A lone tryptophan sits among the aromatic, aliphatic and lysine side chains of a helical site on the KRR-R motif-containing protein 1 of Lotharella. The starting design against it is a 64-residue minibinder with three helices. Nothing here is measured in a laboratory: every structure and every outcome is a computed prediction.

Target sequence, possibly a single domain: MVCIYQNVFSILYPKYREIYLLKRWNNIQEIMKNYDLEIEIHKVSRIINVKNSMYIRNIYLLIKGRDFLRLIVRSVPLSIAKKIFDDNITYCILKINLFFKKKKRYDKRNIYKWKKEYLIIKVLEFISGCNIITRGNSICIIGGQESINILLNMINKSNKKLNYLKLLQLFIKINNNR

Starting binder: DDDDDDLEDEIEQFFKMIFKGSDDSEDPDKIMKRMLKFIKKIAKKYGISKKTAAKFAFILIKIL

Folding the sequences together gives this model.
């Protein structure tokens, strides 16, 4: 019978990520092995295949493995990306201009601007408990769905022009609301 | 009221504490340490949680 008894997901990776993937391949395999997942890299087509181990069929873990690889391809560190295997942890990928002004790139010579952007990321991580990883024009947010929702809500509300009294009243109100 | 004046002072202290130091090769972790110190001060001053004070700090950074 030629019917496949396992599902396979394929993840395309960019060429500039290939050296990293090959250098860390054994580490990635060991992490995936802990969840009964097998991975294969195909350099010609630049894909990574992930499937359940021959004996185990767990579509939930297979989907988590797919998501883990998607994060790795997008330059999320292994230590953070492996959190996706925890129950209730998910991810969200956004464009960087949702966090910062459009078309204004991080300017290394503008120390004030990059310090502001760094602080925004770190304070948001502190408030939400999420990990926030930036690379190029994208931002990966990793955490529980509720924590991601809190973070997204704060970003949306930050565009409002509030006076300082209203800011303080808002903070007091939020502290009383769970 | 008097609360309005206190908030304006806290904003000024925020800018001074975060950006008063050297602009050059400063370790980004030192910047975050100063931010955490500011968050603790706000939480104590207004009797609110550190998480709530951090939300306040985020809005202050955004206003910059």

Each trial modifies the best design so far, the incumbent, and is compared with it. Substituted residues belong to the binder, and the residues they contact belong to the target.

## Trial 1: Asp4Tyr and Lys55His

Asp4, in helix 1, has no lasting target contact, while Lys55, in helix 3, lies against Ile127 and Met154. It would seem that the pair leaves predicted affinity lower. No reliable pose emerges, and either substitution could be responsible.

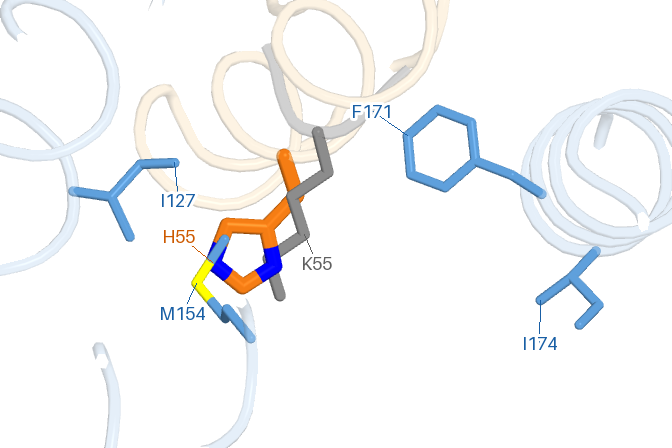
Lys55His near Ile127, Met154, Phe171 and Ile174, with the old side chain gray, the new one orange and target residues blue. Only one of the repeated predictions is pictured each time, with dashes for its possible hydrogen bonds; the text goes by what most predictions agree on, which may be fewer bonds.

## Trial 2: Ile11Ser and Asp24Gln

Ile11, in helix 1, grazes Tyr164, and the loop residue Asp24 grazes Ile111. The predicted annotation is roughly affinity-neutral, and the incumbent stays. Ser11 makes no consistent contact, and Gln24 only brushes Ile111, Trp114 and Lys115, suggesting that both positions are peripheral.

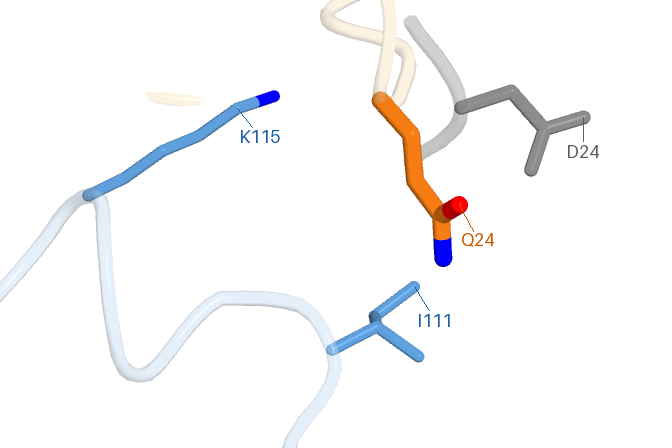
Asp24Gln beside target Ile111 and Lys115.

## Trial 3: Pro28Leu

Pro28, in helix 2, rests on Trp114 and Tyr118. With leucine installed, the design is predicted to be an inferior binder. Its placement becomes uncertain, perhaps because proline's compact ring both fits these aromatics and stiffens the backbone.

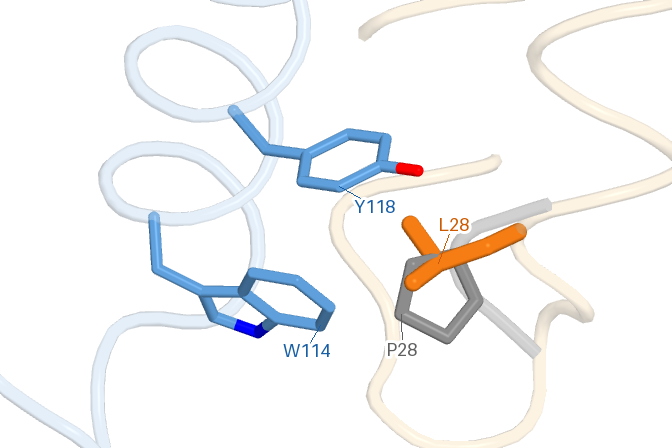
Pro28Leu laid onto the earlier pose, with Trp114 and Tyr118.

## Trial 4: Glu26Trp and Ala57Phe

The loop residue Glu26 skims Trp114 and Lys115; Ala57, in helix 3, has no regular target partner. The expectation is that the pair weakens binding. No dependable pose results, and either large ring might crowd the interface or the binder's own fold.

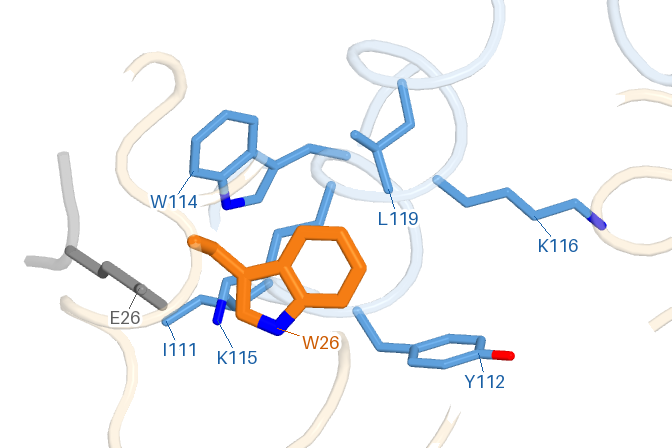
Glu26Trp laid onto the earlier pose, with Ile111, Tyr112, Trp114, Lys115, Lys116 and Leu119.

## Trial 5: Tyr46Met and Phe56Lys

Tyr46, in helix 2, makes no stable target contact, whereas Phe56, in helix 3, meets Phe171. These substitutions appear to leave computed affinity lower. The complex is poorly defined. Replacing an aromatic contact with a charge is a plausible cause, but is not tested separately.

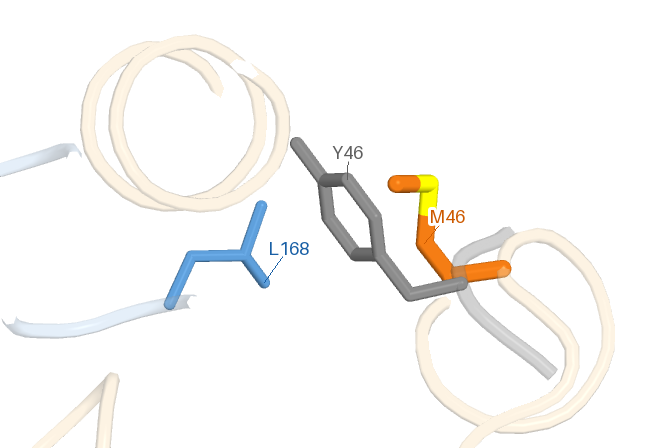
Tyr46Met laid onto the earlier pose, with Leu168.

## Trial 6: Tyr46Trp and Phe56Gln

The same positions change, Tyr46 again without a target partner and Phe56 against Phe171. The pair is annotated as affinity-reducing in the prediction, and again gives no trustworthy pose. Both trials suggest that position 56 prefers a hydrophobic residue, although both also remove Tyr46.

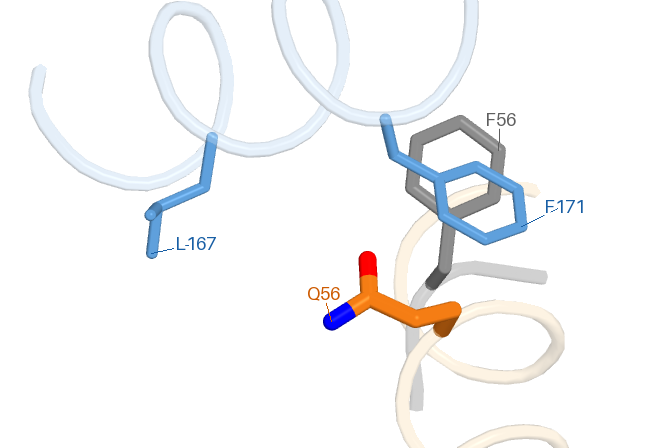
Phe56Gln beside Leu167 and Phe171.

## Trial 7: Leu36Ile

Leu36, in helix 2, leans on Phe126. With its isomer installed, the binder is expected to prove inferior. It finds no settled position, possibly because isoleucine branches next to the backbone, which suits a helix less well and changes its reach toward the ring.

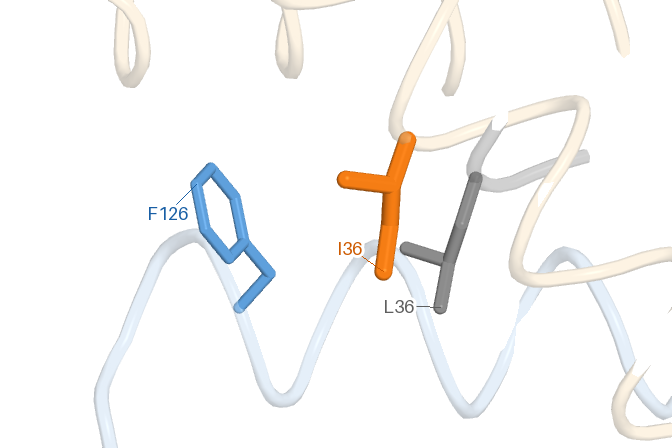
Leu36Ile beside Phe126.

## Trial 8: Lys55Ile

Lys55 holds a charged side chain against Ile127 and Met154. The prediction is that isoleucine strengthens binding, and this variant becomes the incumbent. Ile55 keeps both partners, probably matching their nonpolar surface better. Binder Phe56 and Ile59 also gain contact with Leu168, though Ile59 leaves Leu167.

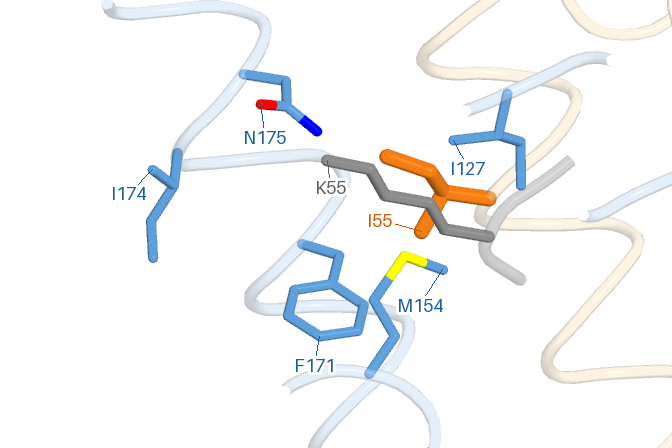
Lys55Ile among Ile127, Met154, Phe171, Ile174 and Asn175.

## Trial 9: Leu64Asn

In the incumbent, the C-terminal Leu64 contacts Arg109 and hydrogen-bonds through its backbone to Lys116. Asparagine would seem to leave modelled affinity lower. The pose is unresolved. Since asparagine could make the same backbone bond, the loss of leucine's nonpolar packing is the likelier cause.

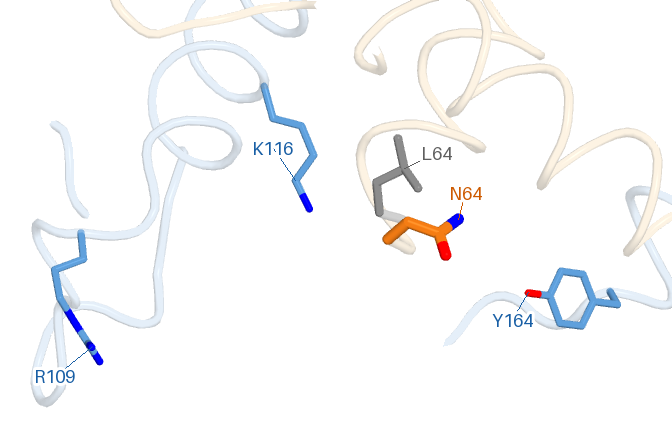
Leu64Asn near Arg109, Lys116 and Tyr164.

## Trial 10: Leu60Arg

Leu60, in helix 3, only brushes Leu168. The computed annotation is strongly affinity-reducing, and no credible pose remains. So light a contact does not explain the size of the effect; arginine may place a charge in nonpolar surroundings or disturb the binder's core.

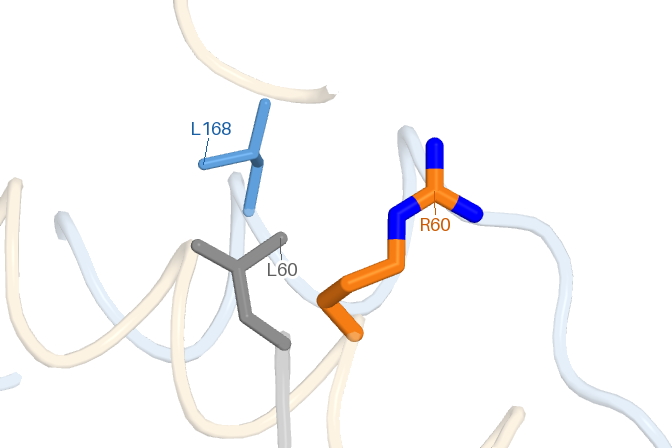
Leu60Arg beside Leu168.

## Trial 11: Ile55Ser

Ile55 sits against Ile127 and Met154. With serine there, the design is modelled as the poorer binder. Ser55 scarcely reaches either residue, and binder Ile59 loses Leu168. Removing lysine's charge thus seems insufficient: the position apparently needs nonpolar bulk.

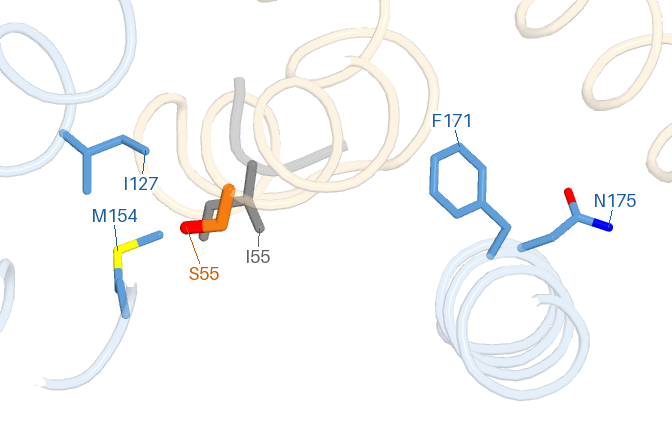
Ile55Ser among Ile127, Met154, Phe171 and Asn175.

## Trial 12: Lys50Phe and Ala54Lys

Both helix 3 residues contact Phe126, and Ala54 also meets Ile127. The forecast is that the pair greatly weakens binding. The binder cannot be placed with confidence. Lysine may not fit where alanine allows a close approach, but Phe50 could also contribute.

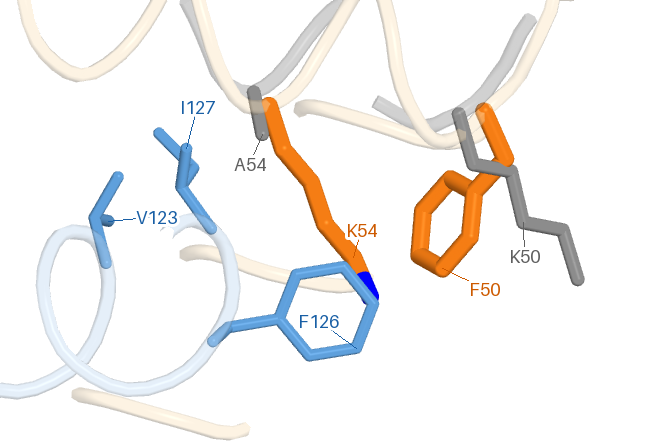
Ala54Lys and Lys50Phe near Val123, Phe126 and Ile127.

## Trial 13: Leu36Met

Leu36 still rests on Phe126. Methionine appears to leave predicted affinity higher and is carried forward. Met36 keeps the same partner, while binder Asp3 gains Lys173 and binder Lys51 loses Ile127. An unbranched, flexible chain may adapt to the ring better than either leucine or isoleucine.

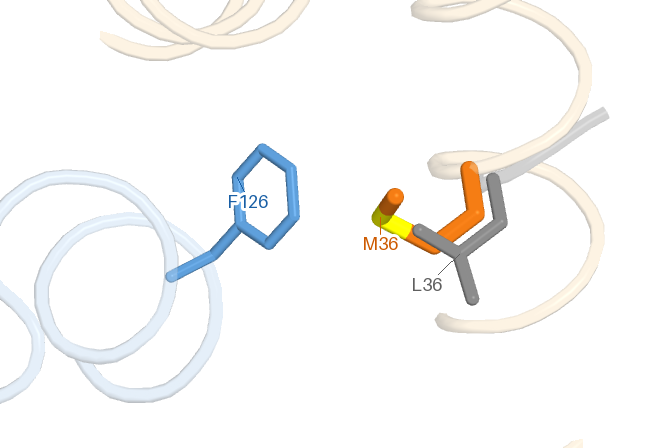
Leu36Met beside Phe126.

## Trial 14: Met32Asn

Met32, in helix 2, spans Leu119, Lys122 and Val123. The substitution is annotated as affinity-enhancing in the model and joins the incumbent. Asn32 retains only Lys122, so its own contacts do not explain the gain. A smaller residue may let the helices settle differently: binder Glu10, Ile11 and Ile31 now reach Ile172, Leu168 and Tyr118, respectively, although hydrogen bonds to Gln169 and Tyr118 disappear.

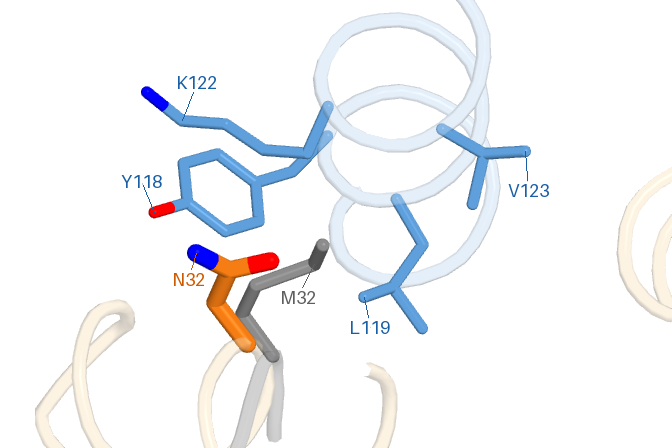
Met32Asn among Tyr118, Leu119, Lys122 and Val123.

## Trial 15: Phe19Leu

Phe19, in helix 1, covers Tyr112, Lys116 and Leu119. With leucine installed, an inferior binder is predicted, and the incumbent stands. Leu19 keeps only Tyr112, so it probably underfills the space in this pose. A new salt bridge from binder Glu26 to Lys115 apparently does not compensate.

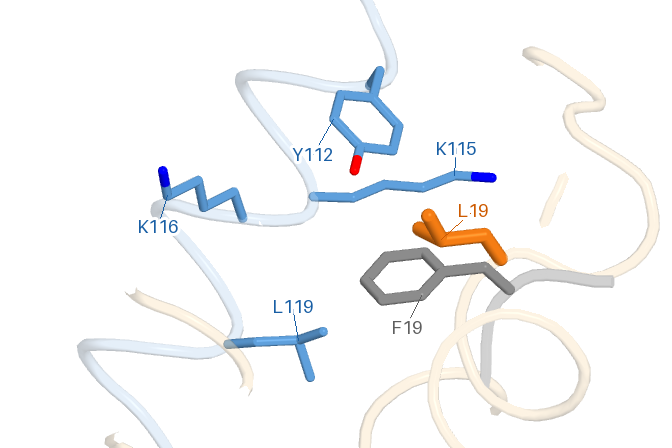
Phe19Leu among Tyr112, Lys115, Lys116 and Leu119.

## Trial 16: Asp6Tyr

Asp6, in helix 1, lightly touches Ile172 and Asn176. The expectation is that tyrosine leaves binding about unchanged, and it is not kept. Tyr6 and binder Tyr46 now lie against Ile172, but binder Glu10 loses it, which suggests an even exchange.

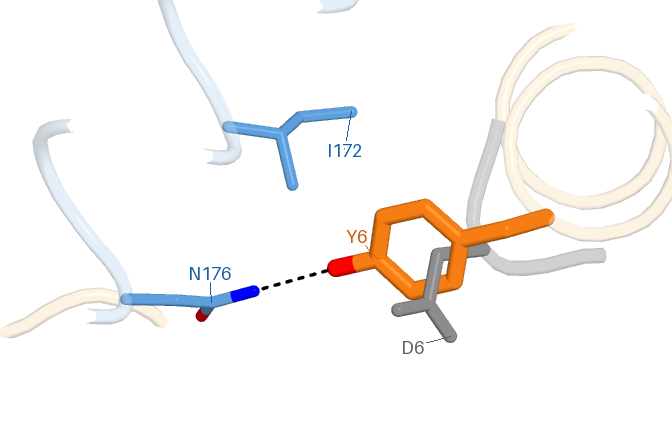
Asp6Tyr beside Ile172 and Asn176.

## Trial 17: Phe19Leu and Ile63Gln

Phe19 again covers Tyr112, Lys116 and Leu119, while Ile63, in helix 3, contacts Tyr164, Leu165 and Leu168. Together the substitutions would seem to leave computed affinity higher, and both are kept. The pose shifts: Leu19 meets Tyr112, Lys115 and Lys116, and Gln63 only grazes Tyr164. Binder Glu8 now hydrogen-bonds to Tyr164 and binder Phe15 reaches Leu119, as helix 1 gives up contacts with Leu168 and Ile172. Because Phe19Leu alone is unfavorable in the prediction, Gln63 probably permits a placement that accommodates leucine, though it is never tested by itself.

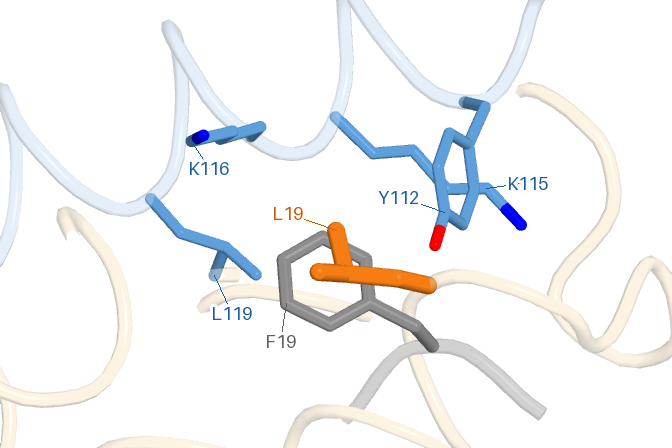
Phe19Leu, with the old binder laid onto the new pose, among Tyr112, Lys115, Lys116 and Leu119.

## What the target asks of a binder

The best design overall carries Phe19Leu, Met32Asn, Leu36Met, Lys55Ile and Ile63Gln. It is predicted to bind far better than the start, with a confidently modelled interface.

Final binder: DDDDDDLEDEIEQFFKMILKGSDDSEDPDKINKRMMKFIKKIAKKYGISKKTAAIFAFILIKQL

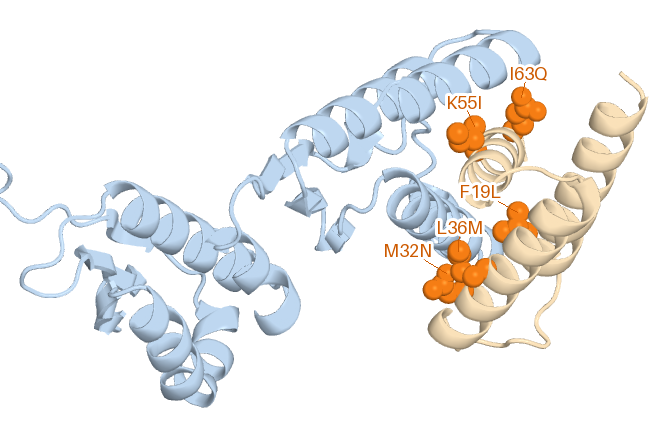
The final complex, with the target pale blue, the binder pale orange and side chains that differ from the start as orange spheres.

The predictions favor a largely hydrophobic face on binder helix 3. Position 55 does best with nonpolar bulk, as isoleucine against target Ile127, Phe171, Ile172 and Asn175. Binder Phe56, Ile59 and Leu60 gather around target Tyr164, while binder Phe58, never varied, spans target Ile120, Leu124, Met154, Ser158 and Phe171.

On binder helix 2, they favor proline at 28 against target Trp114 and Tyr118, the smaller, polar asparagine at 32 beside target Lys122, and flexible methionine at 36 on target Phe126. Leucine at binder position 19 is favored only alongside glutamine at 63, where the shifted pose lets binder Glu8 hydrogen-bond to target Tyr164.

The predictions disfavor arginine at binder position 60 especially, and also serine at 55, leucine at 28, isoleucine at 36 and asparagine at 64. Paired substitutions suggest, less firmly, avoiding polar residues at 56 and long, charged ones at 54.